Designing a minibinder against a bacterial VRR-NUC domain-containing protein

This site asks a binder to cover oily side chains while accommodating the polar groups among them. Much of it consists of loops bearing valine, proline and phenylalanine, bordered by charged residues. Burying hydrocarbon is generally favorable, but a polar group that gives up water needs a replacement partner.

The target is a VRR-NUC domain-containing protein from bacteria, possibly just one domain of it: MAEATPCTCPEINDQDWHNMDQNWTGKFFYFEDIPHVFNVPVGYDKKLQQMKADIQRKGYQPVNPDMVLYLPGTFQGRVMMEIKDPEQLDANVEQFDNARMLSRVFRGARKRLGDAISELKAFTQDRAHIDPVRIYFWQVTCPKCEKQRGGNKTVLFGRV

The starting design is an 88-residue minibinder: NPHMDLSLGQAIQIILPYLQRESAKGSEDAKRALRLHYFVIRLYEQGRDDEAEYYFAKVLDALHEAEEREDRRAAARGGGPNARNLRN

Modelled complex:
Amino acid sequence: MAEATPCTCPEINDQDWHNMDQNWTGKFFYFEDIPHVFNVPVGYDKKLQQMKADIQRKGYQPVNPDMVLYLPGTFQGRVMMEIKDPEQLDANVEQFDNARMLSRVFRGARKRLGDAISELKAFTQDRAHIDPVRIYFWQVTCPKCEKQRGGNKTVLFGRV
Amino acid sequence: NPHMDLSLGQAIQIILPYLQRESAKGSEDAKRALRLHYFVIRLYEQGRDDEAEYYFAKVLDALHEAEEREDRRAAARGGGPNARNLRN
């Protein structure tokens, strides 16, 4: 059996992200908006590479280059990466304000992501007594690597 | 998540009947978006993909803005601040 391109997806410690409750207030993120049609992205990989290239070109410093947050939307979503204390801001830098982030690690088939969202909502209700106003996804295992890694791992972040 | 991704051509084709339906219902936002979308289609058929992509993003931006206005109106009618804003 011919082996695919070696997987470069990050290895994470689930305990750092599973059932965690963090304050992201004041953190800076570089982002790229992505067109969507009914919650399906148009050109996701192109926009992701554009974001990474622009971070480098503008001299911003990623906090964790392995962590890419994805926020889908009906007609517009975005990809984001945290950057260290930028010296200059532009229109593609967002600073989080009042950002309590509750997170969970999901392992399973992508078609079961709805269950993962329900579990995140249950966690935010238990811990913070509200539903998240936004849910971000960190796709730790990319689709290309699922066979090699034995499945999908995704971290869900509920902003409350 | 982004396991599913659309090509520009697929996205252009999929949004058209939605714009036609919303225009037929009388939405002025959809009528304007539909007119721009016919221009997007012409550009795409001419092989002017970068220009088609640019204006297609404008069509979707307009739909996004219309959705936000509707969400504000729904919240004002007592639908709650998060009735349509929880995504996924």

Every structure and binding effect described here is predicted by computation, and none is measured.

Initially, the binder's N-terminal loop runs beside target Pro41 to Tyr44, helix 1 covers target Val37, Phe38, Val42 and Phe75, and helix 3 reaches target Pro35, Lys46 and Thr74 to Gln76. Mutations are always in the binder. Each variant is built from and compared with the reference, the best design so far.

1. After I15H+Y18E+L60M, the predicted affinity is far lower. Binder Ile15 and Tyr18, in helix 1, both cover target Phe38 and Phe75. His15 meets Val37 instead, and Glu18 keeps only Phe38. In helix 3, Met60 retains target Pro35 and Phe75 but loses Val37. Polar groups probably make a poor cover for the aromatic rings, though the mutations cannot be judged separately.

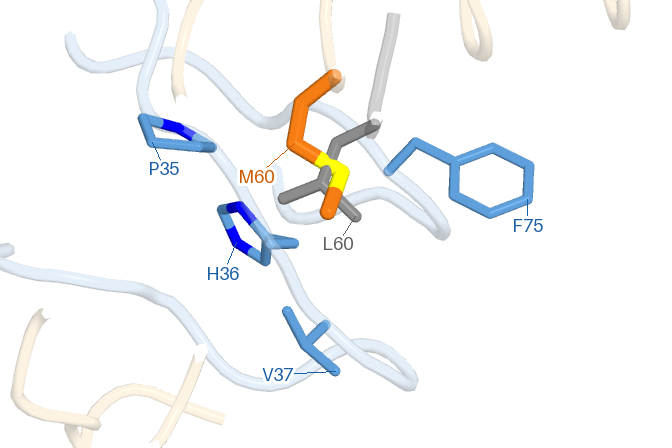
L60M beside target Pro35, Val37 and Phe75, with the old side chain gray, the new one orange and target residues blue. Dashes in these pictures mark polar contacts in a single prediction; the discussion ignores those that don't recur across predictions.

2. The modeled complex suggests that A11K+I15K+L86V greatly loosens binding. No reliable pose emerges, so the new contacts are unknown. In the reference, binder Ala11 rests against target Val42 and Ile15 against the phenylalanines, while Leu86 in the C-terminal tail only grazes target Arg134. Lysines facing hydrophobic surface are the likeliest cause.

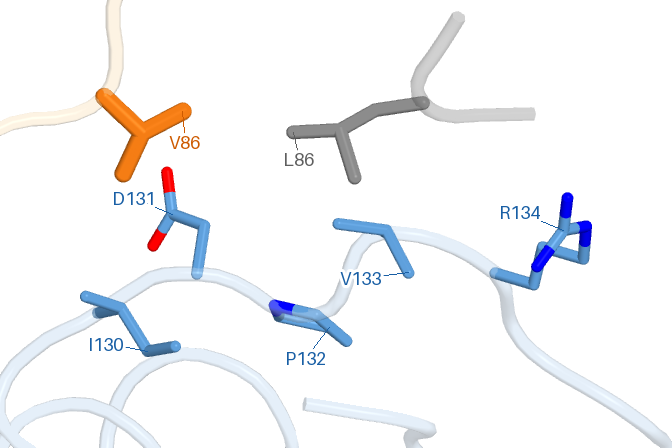
L86V near target Pro132, Val133 and Arg134, with the variant laid onto the earlier design's pose.

3. The predicted consequence of L6F+L63F+E67K is severely weakened binding, again without a dependable pose. Binder Leu6 had nestled among target Val37, Val40 and Val42. In helix 3, Leu63 had touched target Phe75, and Glu67 had hydrogen-bonded to Thr74. The larger rings may not fit, or the charge reversal may be costly.

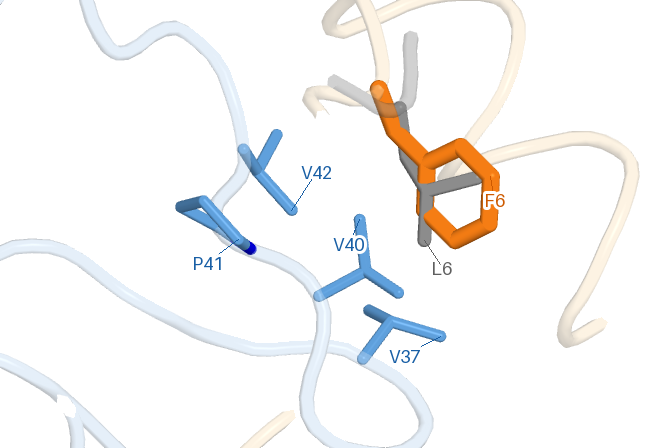
L6F among target Val37, Val40, Pro41 and Val42.

4. The sequence containing Y18R is predicted to bind much more loosely. Arg18 keeps target Phe38 but gives up Phe75. Elsewhere, binder Ile15 loses Phe75, Leu60 loses Val37 and Asp61 loses its hydrogen bond to Gln76. New salt bridges to target Lys46 and Lys47 do not compensate. This single mutation suggests that the tyrosine ring supports the surrounding hydrophobic contacts in a way a flexible, charged chain cannot.

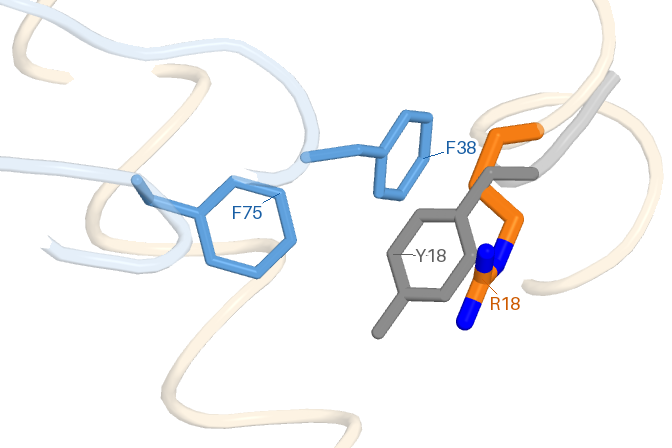
Y18R beside target Phe38 and Phe75.

5. Against the reference, D61A is predicted to make a better binder. Asp61 in helix 3 hydrogen-bonds to target Gln76, whereas Ala61 only brushes it, so the contacts do not explain the gain. Perhaps the bond never repaid the cost of stripping water from a carboxylate, and alanine also favors a helix more than aspartate does. D61A is carried forward.

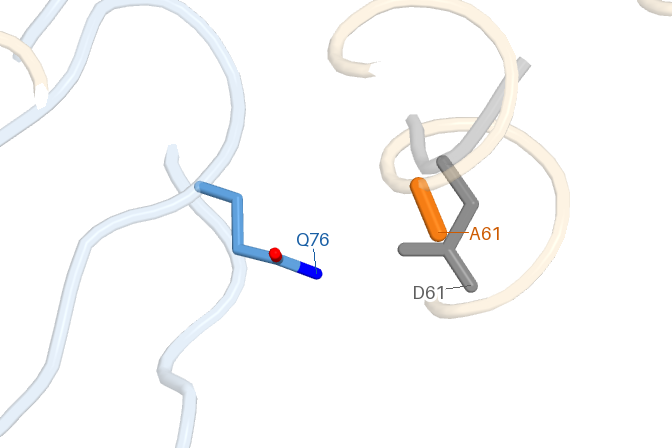
D61A next to target Gln76.

6. After N1M+D5S+L86M, the predicted affinity is about the same. Binder Asp5 hydrogen-bonds to the backbone of target Gly43 and Tyr44, and Ser5 does likewise while adding Pro41. Met1 reaches target Leu113, and the Met86 backbone bonds to target Arg134. These additions bring no net benefit, and the reference stands.

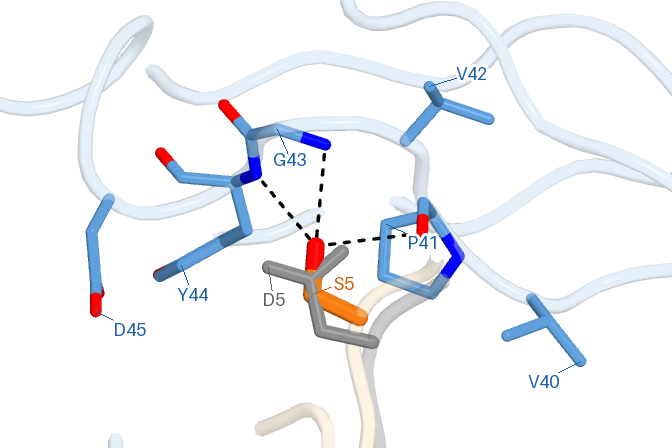
D5S along the target segment from Val40 to Asp45.

7. Modeling suggests that E53D+L60N+L86W leaves binding essentially unchanged. The shorter Asp53 loses the salt bridge that binder Glu53 makes with target Lys46. Asn60 keeps target Pro35 but releases Val37 and Phe75, and Trp86 finds no lasting partner. Neither the salt bridge nor a large hydrophobic residue at 60 appears essential, although effects could be canceling.

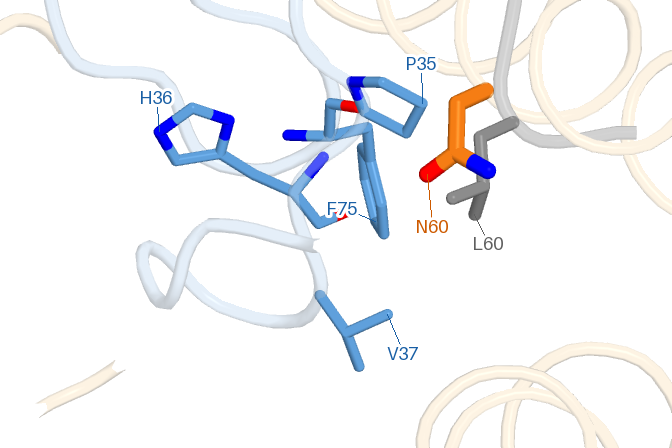
L60N beside target Pro35, Val37 and Phe75.

8. The expected consequence of L86F is preserved binding. Binder Leu86 has no persistent target contact in this reference, and Phe86 merely skims target Val133 and Arg134. A ring on a presumably mobile tail seems to bury too little surface to matter.

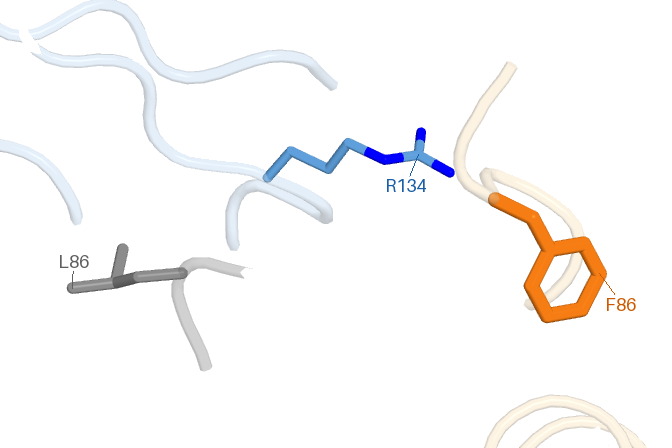
L86F near target Arg134, with the old binder laid onto the new pose.

9. The sequence containing N85F is predicted to bind about as tightly as the reference. Binder Asn85, also in the tail, has no stable partner, and Phe85 makes only glancing contact with target Arg134. Aromatic rings can stack against arginine, but no benefit appears here.

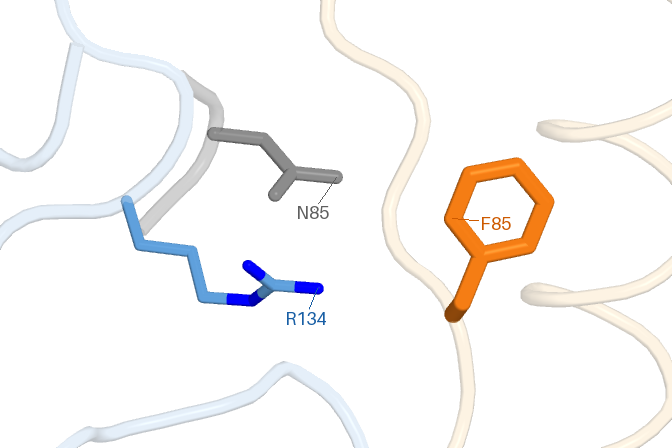
N85F near target Arg134, with the old binder laid onto the new pose.

10. Against the reference, E67Y is predicted to make a poorer binder. Tyr67 trades the glutamate's hydrogen bond to target Thr74 for contact with Phe75, while binder Leu60 loses its own contact with Phe75. The bulky ring may disturb how helix 3 sits, so adding hydrophobic surface need not improve the fit.

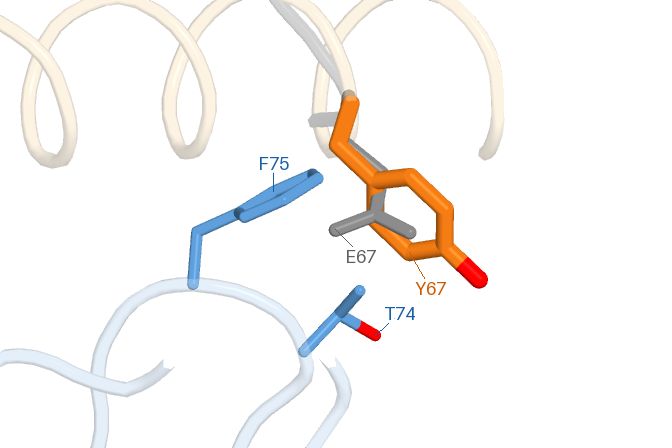
E67Y beside target Thr74 and Phe75.

11. After R87L, the computed affinity is roughly the same. Binder Arg87 lightly touches target Arg134, and Leu87 has no consistent contact. Removing a positive charge near another might be expected to help, but these groups probably meet too fleetingly. Small contact gains at the binder's N-terminus bring no evident advantage either.

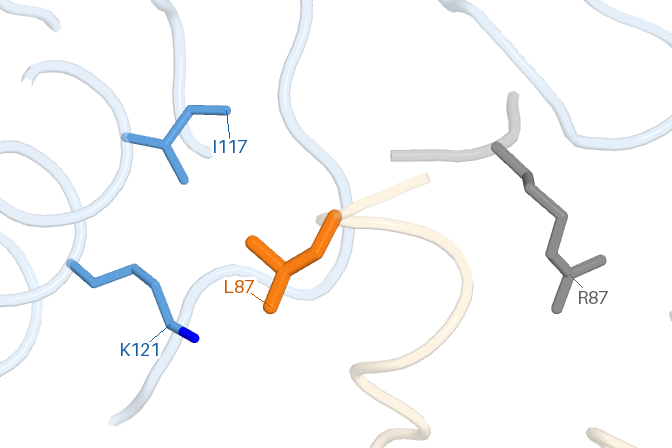
R87L with target Ile117 and Lys121, the old binder laid onto the new pose.

12. The model suggests that I15K+E53Q+E67K loosens binding drastically, and it yields no trustworthy pose. The mutations replace the isoleucine covering target Phe38 and Phe75, the salt-bridge partner of target Lys46 and the hydrogen-bond partner of target Thr74. I15K recurs from variant 2 and E67K from variant 3, making both suspect, but neither is isolated.

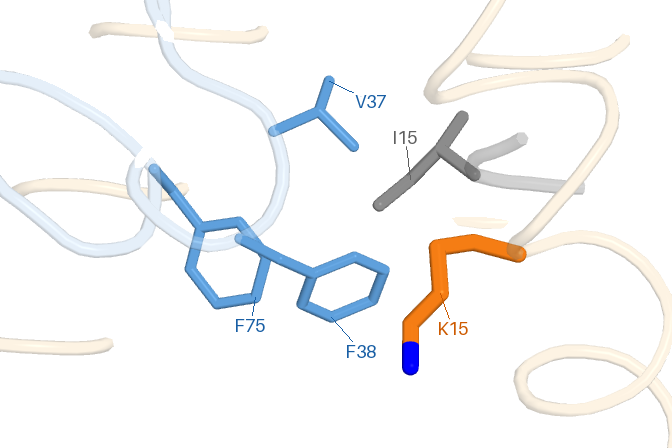
I15K near target Val37, Phe38 and Phe75, with the variant laid onto the earlier design's pose.

13. The predicted consequence of D5E is largely unaltered binding. The longer Glu5 keeps the hydrogen bond to the backbone of target Tyr44 and lies against that residue. It loses Gly43, however, and brings its charge close to target Asp45. These gains and losses may offset one another.

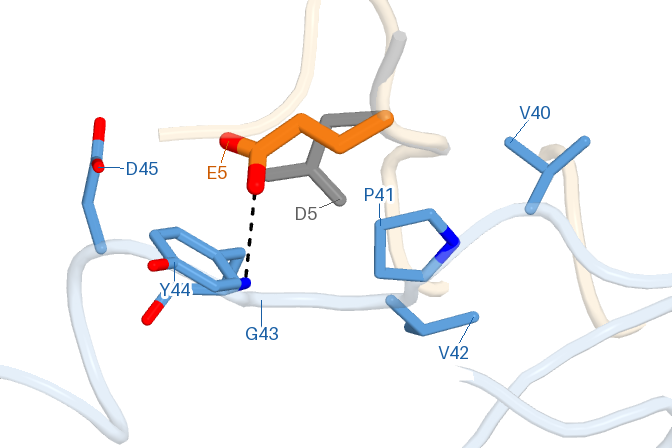
D5E along the target segment from Val40 to Asp45.

14. The sequence containing N1F+H3W+E67Q is expected to bind with similar tightness. Phe1 meets target Leu113 and forms a backbone bond with Asn39. Trp3 keeps the histidine's contact with target Arg110 and adds Leu113 and Gln139. Meanwhile, Gln67 loses the hydrogen bond to target Thr74, and binder Leu6 slips off Val37. The broader N-terminal footprint gives no net gain.

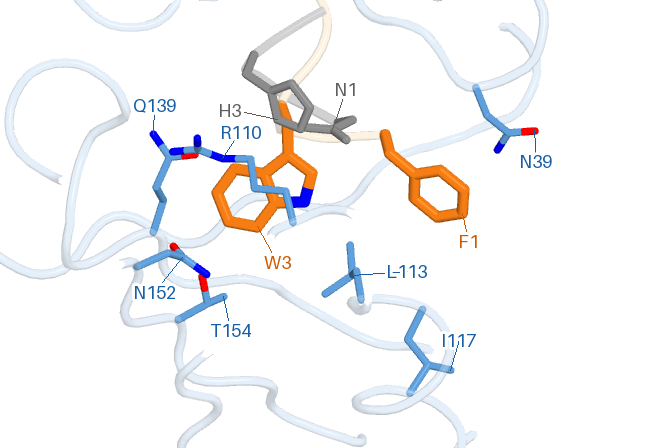
N1F and H3W with target residues including Asn39, Arg110, Leu113 and Gln139.

15. Against the reference, P2F+D5H+I14T is predicted to leave the binder about as good. Phe2 keeps target Tyr70 and exchanges Tyr44 for Leu113 and Phe137. His5 loses the hydrogen bonds to the target backbone, and binder Leu6 loses its bond to Pro41. Thr14, branched like isoleucine, still contacts target Val37 and Phe38. The new aromatic contacts may make up for the lost bonds.

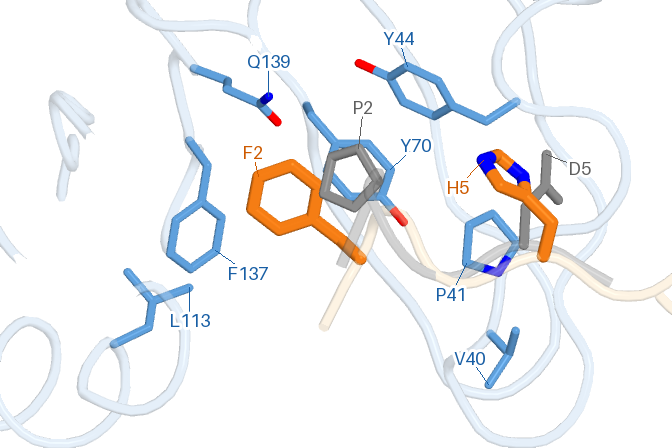
P2F and D5H with target residues including Pro41, Tyr44, Tyr70, Leu113 and Phe137.

16. After D5E+I15L+L60S, the predicted affinity is higher. Ser60 keeps target Pro35 and swaps leucine's hydrophobic contacts with Val37 and Phe75 for a hydrogen bond to the Phe75 backbone. Binder Phe56 gains target Pro35 and Val42, while Leu15 only grazes Val37 and Phe75. Glu5 bonds to the backbone of target Gly43 and Tyr44, still near Asp45, and binder Leu6 adds a backbone bond to Gly43. A small residue at 60 may let helix 3 settle more snugly. D5E alone was neutral, but the credit cannot be assigned within this combination. All three mutations enter the reference.

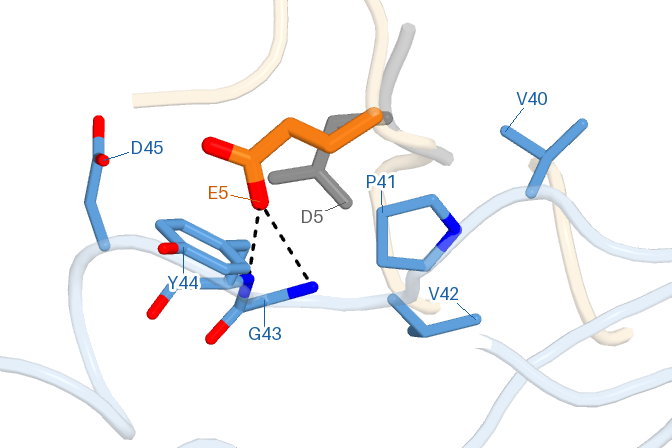
D5E beside target Pro41, Gly43, Tyr44 and Asp45.

17. The modeled complex suggests that M4Y does not appreciably change binding. Like Met4, Tyr4 in the N-terminal loop only skirts target Val40 and Pro41, so the ring apparently has little to cover. Binder His3 loses a hydrogen bond to target Arg110 at no clear cost.

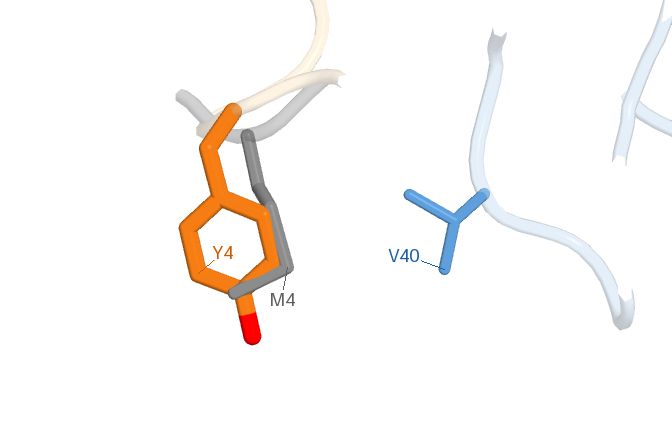
M4Y near target Val40.

18. The computed consequence of L8F+E67V+L86K is binding of about the same strength. Phe8 in helix 1 remains at the fringe of target Val42, and Lys86 gives up leucine's contact with target Pro132. Val67 exchanges the hydrogen bond to target Thr74 for contact with Phe75, as Tyr67 did. Its tolerance here hints that tyrosine's bulk mattered more than the lost bond, although the accompanying mutations and the different reference leave doubt.

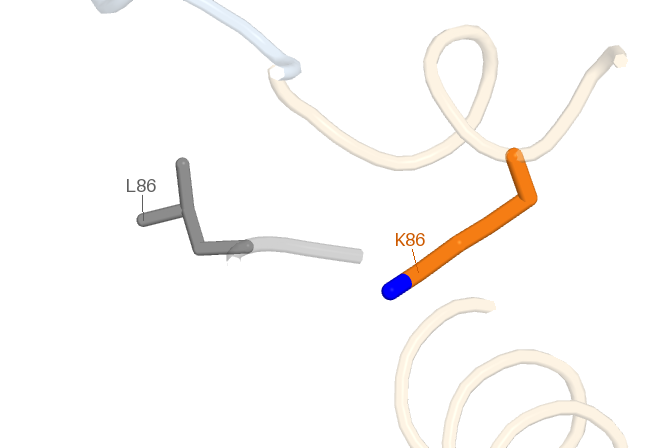
L86K, with the old binder laid onto the new pose and no target residue close enough to be drawn.

The best design overall is variant 16, carrying D5E+I15L+L60S+D61A. It is predicted to bind far better than the starting design, with a confidently modeled interface.

Its sequence is: NPHMELSLGQAIQILLPYLQRESAKGSEDAKRALRLHYFVIRLYEQGRDDEAEYYFAKVSAALHEAEEREDRRAAARGGGPNARNLRN

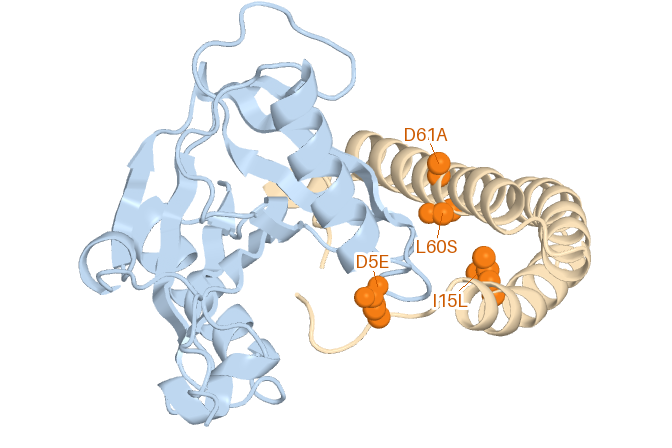
The whole final complex, with the target pale blue, the binder pale orange and side chains that differ from the start as orange spheres.

The predictions favor a close-fitting, uncharged cover over target Pro35, Val37, Phe38, Val40, Val42 and Phe75. The clearest case is the aromatic binder Tyr18, spanning both phenylalanines. Leu6, Ala11, Ile14, Phe56 and Leu63 complete the cover, though none was tested alone. Position 15 accepts isoleucine or leucine. Charged residues at 11, 15 or 18 are best avoided, since every variant carrying one has much weaker predicted binding.

In helix 3, the predictions favor alanine over aspartate at 61 and, within the combination tested, serine at 60 bonding to the target backbone. Glutamate at 67 pairs with target Thr74. Glutamine and valine appear tolerated there, whereas tyrosine is disfavored and lysine is suspect. The salt bridge from binder Glu53 to target Lys46 seems optional.

Along target Pro41 to Tyr44, the best design uses backbone bonds from binder Leu6 and a polar side chain at 5, where several residues are accepted. Larger hydrophobic side chains at the binder's N-terminus or in its C-terminal tail offer no predicted gain.